Interviewer: The target is a KH type-2 domain-containing protein from Pentapetalae: MHKEAVKRPWDEDPFTLTEEVMKNISLEVVREKLLDHVHQEIPYNIEHRLVDWKELRDSSLRIEQHFITPKMSQRKILVGKKGSKIGRIGLEANEELRSIFKRNVHLILMVRLKS

The starting antibody Fv, numbered sequentially along each chain, is: VH: QVQLQQSGADLVRPGASVKLSCTASGFTITNYLMHWVKQRPEQGLEWIGRINPKNGETKYAPKFQDKATLTADTSSNTAYLQLSSLTSEDTAVYYCGRGSQITSWGQGTTLTVSS VL: DIVMTQSQKLMSTSVGDRVSITCKASQIVGRVVAWYQQKPGQSPKPLIYLRSRRLTGVPDRFTGSGSGTDFTLTINNVQSDDLADYFCLQDYYDPPTFGAGTKLELK

Predicted complex (target, then binder):
Amino acid sequence: MHKEAVKRPWDEDPFTLTEEVMKNISLEVVREKLLDHVHQEIPYNIEHRLVDWKELRDSSLRIEQHFITPKMSQRKILVGKKGSKIGRIGLEANEELRSIFKRNVHLILMVRLKS
Amino acid sequence: QVQLQQSGADLVRPGASVKLSCTASGFTITNYLMHWVKQRPEQGLEWIGRINPKNGETKYAPKFQDKATLTADTSSNTAYLQLSSLTSEDTAVYYCGRGSQITSWGQGTTLTVSS
Amino acid sequence: DIVMTQSQKLMSTSVGDRVSITCKASQIVGRVVAWYQQKPGQSPKPLIYLRSRRLTGVPDRFTGSGSGTDFTLTINNVQSDDLADYFCLQDYYDPPTFGAGTKLELK
């Protein structure tokens, strides 16, 4: 009778940023910048989704995330005058993600109204 | 098992040069930034620089720009720190490290510069 | 260069206590902060990265927190094995810079 030892999963480097972990980090960073710029209860009822993730030929990352708001008033607050608030959120998040991943990041944030 | 095995302790004369090595096992160095850190009791931990072994790009702390040279040999999976024009201020423990936020460390190499 | 200030150079504690070790950055460094444990004669052992993520194998009594410029490593239910030097690192700006360390010792 043979029972081969099953290797348990701890052989991986504990700091390997798998693609799944990197995606989760990108959502966390963006949400934190949202909270820095929008102080009301709006962040608690906004859906936030990763929509696209692609490594480009130059090793940069293209990341697209959407905020989905239930009300137009929330969308207006999040976008800000001439897009200034969503733009600041995007710029700050992009810079932090570049520092975390040590490569260029092209972060695209969109605000959609829930249908 | 991620391991960074550093070369053994070294005793050198002032004015000489030394090349310290850091051999990786359990991963391929071309996939990670490799760092070097100096530690002295009164000075604490000081980042020397990093190398991207995939393309050879380096970054140095300004203090070490004219002291240290980082190289990597991908065929031996080894990173190197060369220190030139040694003085007593170079007596320290030198660590290599892997990746963003240096989440794997070698065991350290003690360098003694004897006046 | 960014200065990482650990204002508590020495902390005395007892087994079972909760201790908090602080680190203050001279500028906002986002979440790109790590924490290390070091015992005499050993290399630094990474505990926390990205402000609050534990490395595999690090007990959950170690937690990292903070925002902006203020960062904290909290050790709940201190064990005798936890007596060591602790230091932070920011890796947001080049050059990465370390705090000077906090020594945790037994009362």
């Amino acid at each position: 009778m043979h029972k081969e030892a099953v290797k348990r999963p701890w052989d991986e480097d504990p700091f390997t940023l798998t693609e799944e972990v990197m995606k989760n980090i990108s959502l966390e960073v963006v949400r934190e910048k949202l909270l820095d710029h929008v102080h009301q209860e709006i962040p608690y009822n906004i859906e936030h989704r990763l929509v696209d993730w692609k490594e480009l030929r130059d090793s940069s990352l293209r990341i697209e995330q959407h905020f989905i708001t239930p009300k137009m008033s929330q969308r207006k607050i999040l976008v800000g005058k001439k897009g200034s608030k969503i733009g600041r959120i995007g710029l700050e998040a992009n810079e932090e993600l570049r520092s975390i991943f040590k490569r260029n990041v092209h972060l695209i944030l969109m605000v959609r109204l829930k249908s | 098992q991620v391991q960074l095995q550093q070369s053994g302790a070294d005793l050198v004369r002032p004015g000489a040069s030394v090349k310290l090595s850091c051999t990786a096992s359990g991963f391929t160095i071309t996939n990670y930034l490799m760092h070097w850190v100096k530690q002295r009791p009164e000075q604490g931990l000081e980042w020397i620089g990093r190398i991207n072994p995939k393309n050879g790009e380096t970054k140095y702390a300004p203090k070490f720009q004219d002291k240290a040279t980082l190289t990597a040999d991908t065929s031996s999976n080894t990173a190197y720190l060369q220190l030139s024009s040694l003085t007593s201020e170079d007596t320290a423990v030198y660590y290599c490290g892997r990746g963003s936020q240096i989440t794997s460390w070698g065991q350290g190499t003690t360098l003694t510069v004897s006046s | 260069d960014i200065v990482m200030t650990q204002s508590q150079k020495l902390m005395s504690t007892s087994v079972g206590d909760r201790v908090s070790i602080t680190c203050k950055a001279s500028q906002i460094v986002g979440r790109v902060v790590a924490w290390y444990q070091q015992k005499p004669g050993q290399s630094p052992k990474p505990l926390i990265y990205l402000r609050s993520r534990r490395l595999t194998g690090v007990p959950d009594r170690f937690t990292g927190s903070g925002s902006g410029t203020d960062f904290t490593l909290t050790i709940n239910n201190v064990q005798s094995d936890d007596l060591a030097d602790y230091f932070c690192l920011q890796d947001y700006y080049d050059p990465p810079t370390f705090g000077a360390g906090t020594k945790l010792e037994l009362k």

Designer: All structures and binding changes here are computed predictions, not observations.

Interviewer: Does heavy-chain T28P + light-chain G30H weaken binding?

Designer: No, predicted binding is stronger, making this the current lead. In CDR-L1, histidine rests against target E96, which glycine only grazed, though light-chain R31 loses its backbone hydrogen bond there. Heavy-chain position 28 makes no steady contact either way. The added packing may help, but neither mutation is tested alone.

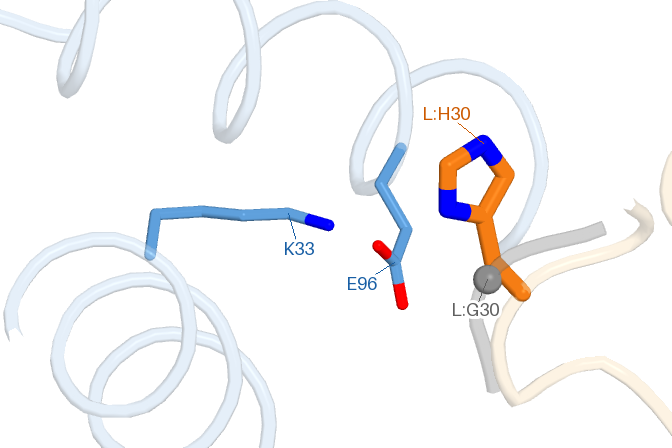
Light-chain G30H near target K33 and E96, with the old side chain gray, the new one orange and target residues blue. Dashes in these pictures mark polar contacts in a single prediction; a bond that most other predictions lack is treated as absent in the text.

Interviewer: Would it bind better or worse after light-chain L55D + T56V?

Designer: Worse, the model says, so the current lead stays. In CDR-L2, valine packs more fully on target P14, but aspartate replaces leucine against target F15. A charge probably suits that aromatic ring poorly. Heavy-chain R98 also loses its hydrogen bond to the F15 backbone.

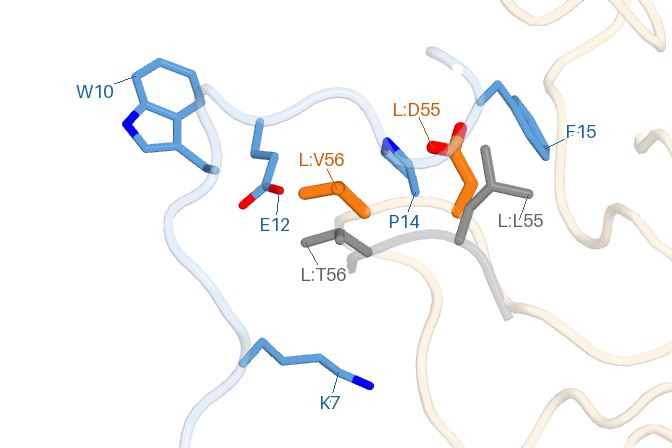
Light-chain L55D + T56V near target P14 and F15.

Interviewer: Does heavy-chain T103V + light-chain R31V + Y92R improve binding?

Designer: No, predicted binding is far worse, and all three are dropped. Heavy-chain T103 lay against target F15, light-chain R31 formed salt bridges with target E28, E32 and E96, and light-chain Y92 touched target S99. The variant has no reliable pose, so blaming the lost arginine is only a guess.

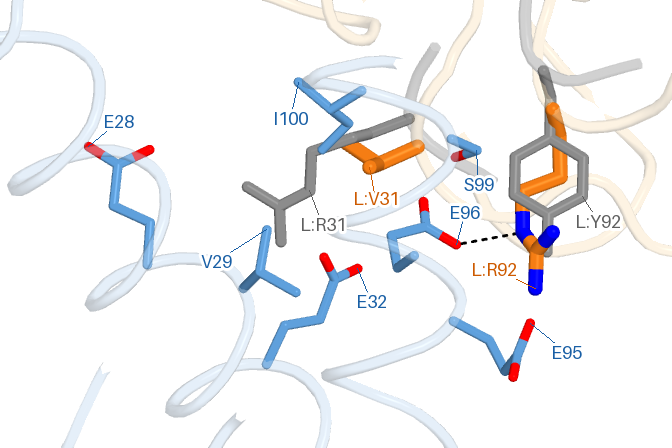
Light-chain R31V + Y92R near target E28, E32, E96 and S99.

Interviewer: Should I prioritize heavy-chain Y32F?

Designer: There's no particular reason to; predicted binding is about the same, and the current lead stands. This CDR-H1 ring still packs on target T16 but loses its hydrogen bond there, so the hydroxyl seems dispensable.

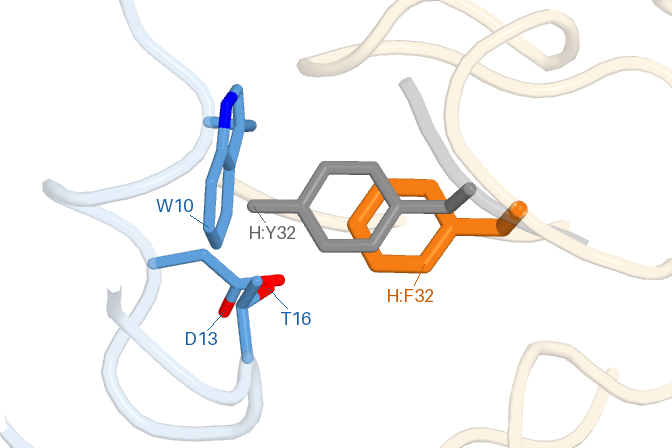
Heavy-chain Y32F near target W10, D13 and T16.

Interviewer: Tell me if heavy-chain R98N + light-chain Y49M + L50Q compromises binding.

Designer: No, predicted binding is intact, though the set isn't kept. Heavy-chain position 98 and light-chain framework position 49 both let go of target F15. Glutamine keeps leucine's contact with target I100 but not I25. The pose shifts and light-chain D91 gains a backbone hydrogen bond to target S99, which may offset the losses.

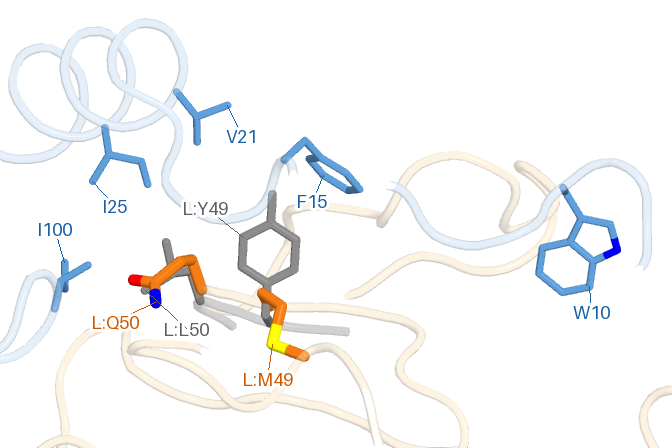
Light-chain Y49M + L50Q near target F15, I25 and I100.

Interviewer: True or false: compared with the current lead, light-chain L50F changes binding very little.

Designer: False; predicted binding deteriorates, so leucine stays. Phenylalanine still touches target I25 and I100 and adds L17, but the pose shifts. Despite new heavy-chain contacts, light-chain R31 loses its salt bridge to target E28 and its packing on I100. The ring may be too bulky here.

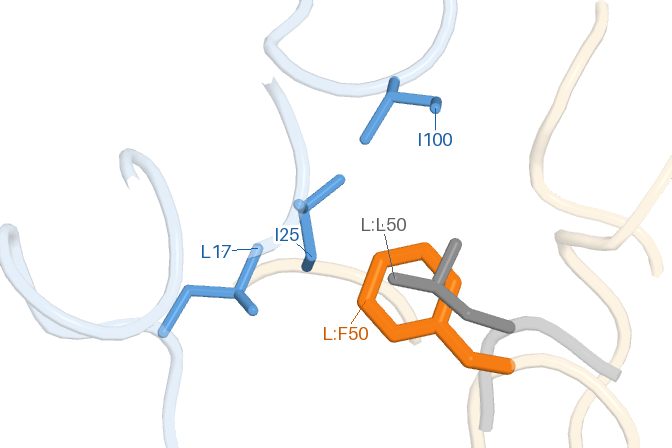
Light-chain L50F near target L17, I25 and I100.

Interviewer: Does light-chain V32F + L50V make it a weaker binder?

Designer: Yes, far weaker in the prediction, and the pair is discarded. Both original side chains sat on target I100, with the leucine also reaching I25. Resizing both may spoil that hydrophobic fit, but no dependable pose emerges to show how.

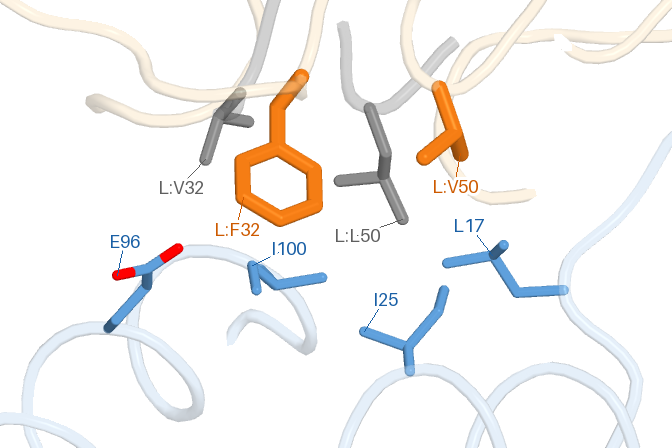
Light-chain V32F + L50V near target I25 and I100.

Interviewer: Better or worse after heavy-chain I29L + Y32F + S100A?

Designer: Better, by the model, and this becomes the current lead. Position 29 has no steady target contact before or after. Phenylalanine gives up target T16 and only brushes F15. In CDR-H3, alanine trades a hydrogen bond to the target I100 backbone for slight contact with I100 and K102. Light-chain D91 gains a backbone bond to target S99, while heavy-chain R98 loses its bond to F15. These contacts don't clearly explain the gain, and Y32F alone was neutral.

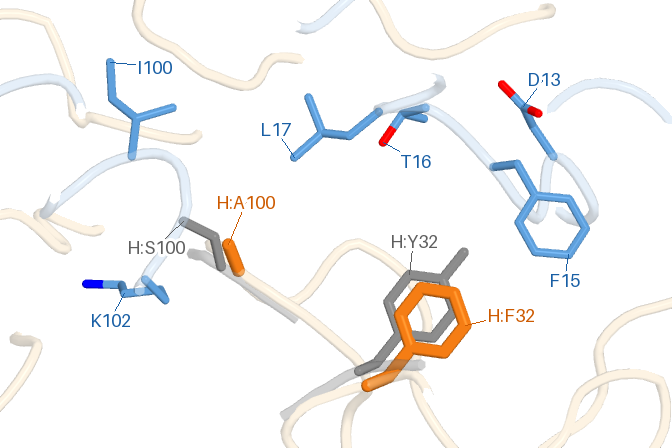
Heavy-chain Y32F + S100A near target F15, T16, I100 and K102.

Interviewer: Does light-chain D91N improve binding?

Designer: Yes, it is predicted to, and it joins the current lead. This CDR-L3 residue keeps its backbone bonds to target S99 and K102, while its salt bridge to K102 becomes a hydrogen bond. Heavy-chain A100 now packs on target F101 and K102, and heavy-chain Q101 bonds to the target I100 backbone. A neutral amide may be easier to bury, letting CDR-H3 settle closer.

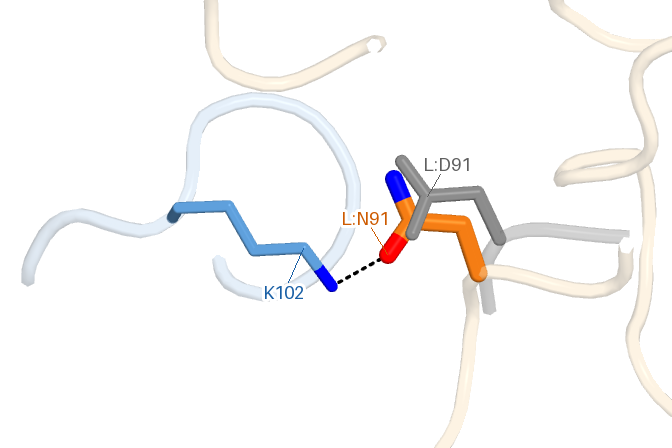
Light-chain D91N beside target K102.

Interviewer: Should I prioritize light-chain N91A?

Designer: No, predicted binding falls sharply, so asparagine stays. The backbone bonds survive, but alanine cannot make the side-chain hydrogen bond to target K102. The pose shifts, and heavy-chain S104 leaves target F15. That lysine apparently needs a polar partner, which both aspartate and asparagine supplied.

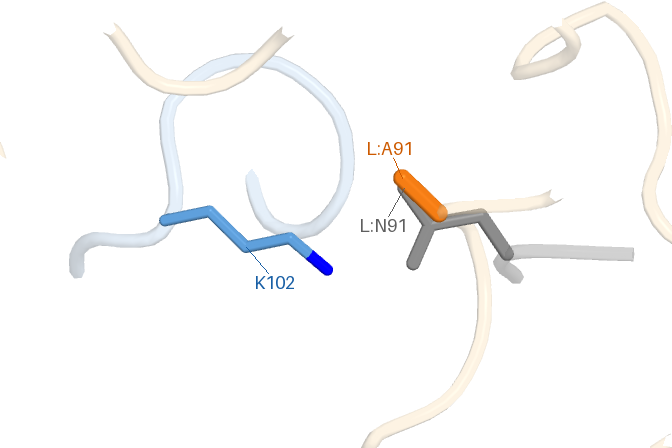
Light-chain N91A beside target K102.

Interviewer: Tell me if heavy-chain R50Y + light-chain R51K compromises binding.

Designer: No, modelled binding holds about level, and the current lead is unchanged. Tyrosine removes a CDR-H2 positive charge near target K102, while lysine loses the CDR-L2 salt bridge to target E32. Heavy-chain S104 also comes off target F15. Relief and loss may cancel, or each may matter little.

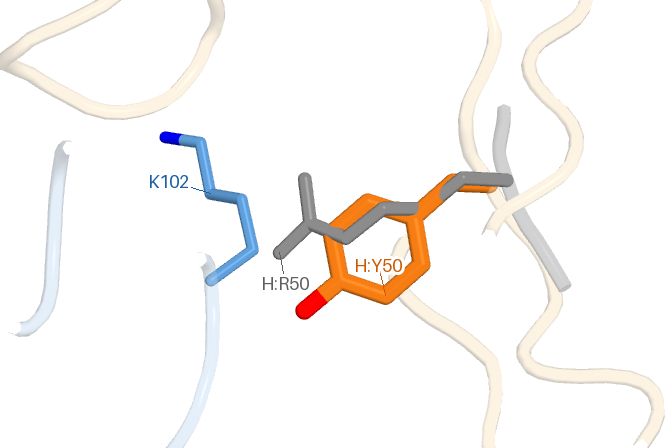
Heavy-chain R50Y near target K102.

Interviewer: True or false: light-chain R31N changes binding very little.

Designer: False; predicted binding collapses, so arginine stays. It bridged target E28, E32 and E96 and lay against V29 and I100. The short, neutral asparagine ends up on target F15 in a shifted pose, and light-chain H30 loses target E96. This lone mutation suggests the arginine anchors the antibody to that acidic patch.

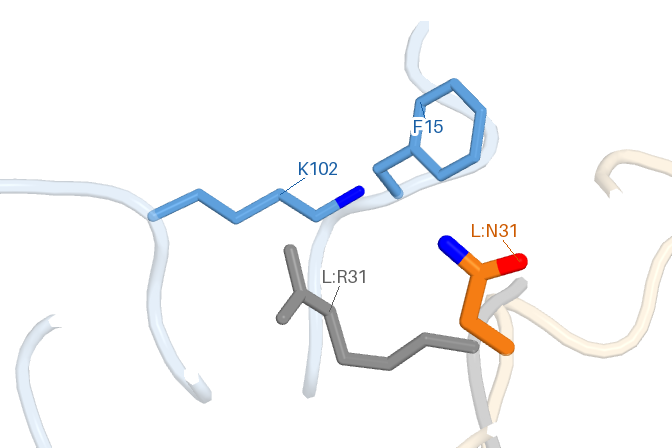
Light-chain R31N, with the old binder laid onto the new pose, near target F15 and K102.

Interviewer: Does heavy-chain T103L weaken binding?

Designer: No, it is computed to strengthen it, and the current lead takes it on. Threonine packed on target F15 and hydrogen-bonded to its backbone. Leucine gives up that bond but covers both F15 and L17. Light-chain P46 also meets F15, while heavy-chain S104 leaves it. Fuller hydrophobic coverage seems to outweigh the lost bond.

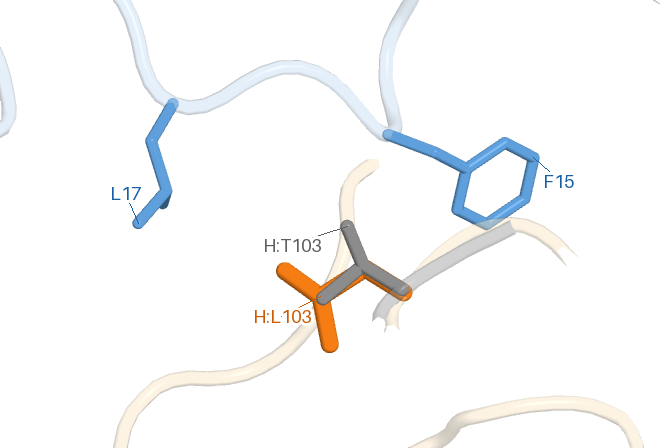
Heavy-chain T103L near target F15 and L17.

Interviewer: Would it bind better or worse after light-chain R53S + D94I?

Designer: Much worse, the model indicates, so neither is kept. Serine loses arginine's packing on target I25 and salt bridge to E28. Isoleucine loses aspartate's faint touch on target K102. Heavy-chain A100 and L103 and light-chain R31 also shed contacts. Losing the arginine is the likelier cause, though it isn't isolated.

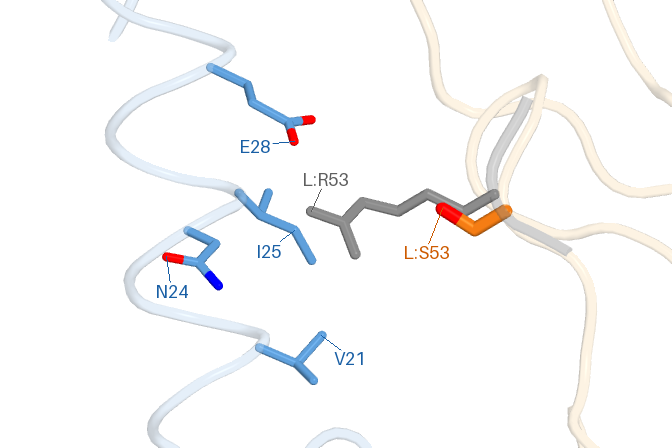
Light-chain R53S near target I25 and E28.

Interviewer: Does heavy-chain R98K + light-chain Y92V improve binding?

Designer: No, predicted binding is much worse, and both are rejected. Lysine keeps the hydrogen bond to target T16 but loses the D13 salt bridge and the F15 backbone bond. Valine barely reaches target S99 and K102, whereas tyrosine packed on E96 and S99 and made a backbone bond to S99. Light-chain H30 and R31 lose contacts too, and a new salt bridge from heavy-chain K54 to target E55 doesn't compensate. Either mutation could be responsible, though R98N was tolerated in an earlier combination.

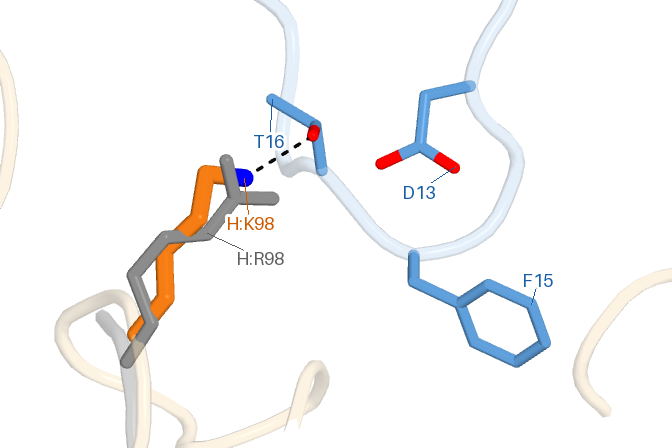
Heavy-chain R98K near target D13, F15 and T16.

Interviewer: Which design comes out best?

Designer: The one carrying heavy-chain T28P + I29L + Y32F + S100A + T103L and light-chain G30H + D91N. It has a confidently modelled interface and is predicted to bind far better than the start: VH: QVQLQQSGADLVRPGASVKLSCTASGFPLTNFLMHWVKQRPEQGLEWIGRINPKNGETKYAPKFQDKATLTADTSSNTAYLQLSSLTSEDTAVYYCGRGAQILSWGQGTTLTVSS VL: DIVMTQSQKLMSTSVGDRVSITCKASQIVHRVVAWYQQKPGQSPKPLIYLRSRRLTGVPDRFTGSGSGTDFTLTINNVQSDDLADYFCLQNYYDPPTFGAGTKLELK

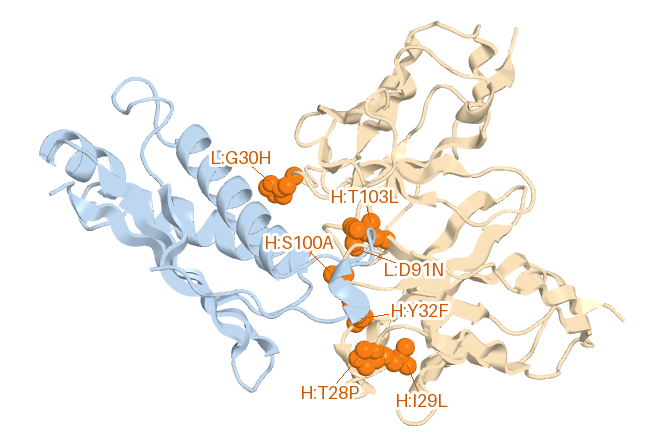
The final complex, with the target pale blue, the binder pale orange and side chains that differ from the start as orange spheres.

Interviewer: What does this target want from a binder?

Designer: The predictions favor long, positive side chains facing its acidic E28, E32 and E96: arginine at light-chain 31, and probably at 53. Target K102 prefers a neutral hydrogen-bonding partner, asparagine at light-chain 91. Target F15 and L17 suit leucine at heavy-chain 103, while I25 and I100 suit leucine at light-chain 50.

With less certainty, they favor keeping light-chain H30, V32, L55 and Y92, along with heavy-chain R98. In the final model, heavy-chain P28 and F32 also pack on target W10.

The changes to avoid are shortening and neutralizing light-chain R31, removing the polar side chain at light-chain 91, putting a bulky ring at light-chain 50 and, probably, placing an acid against target F15.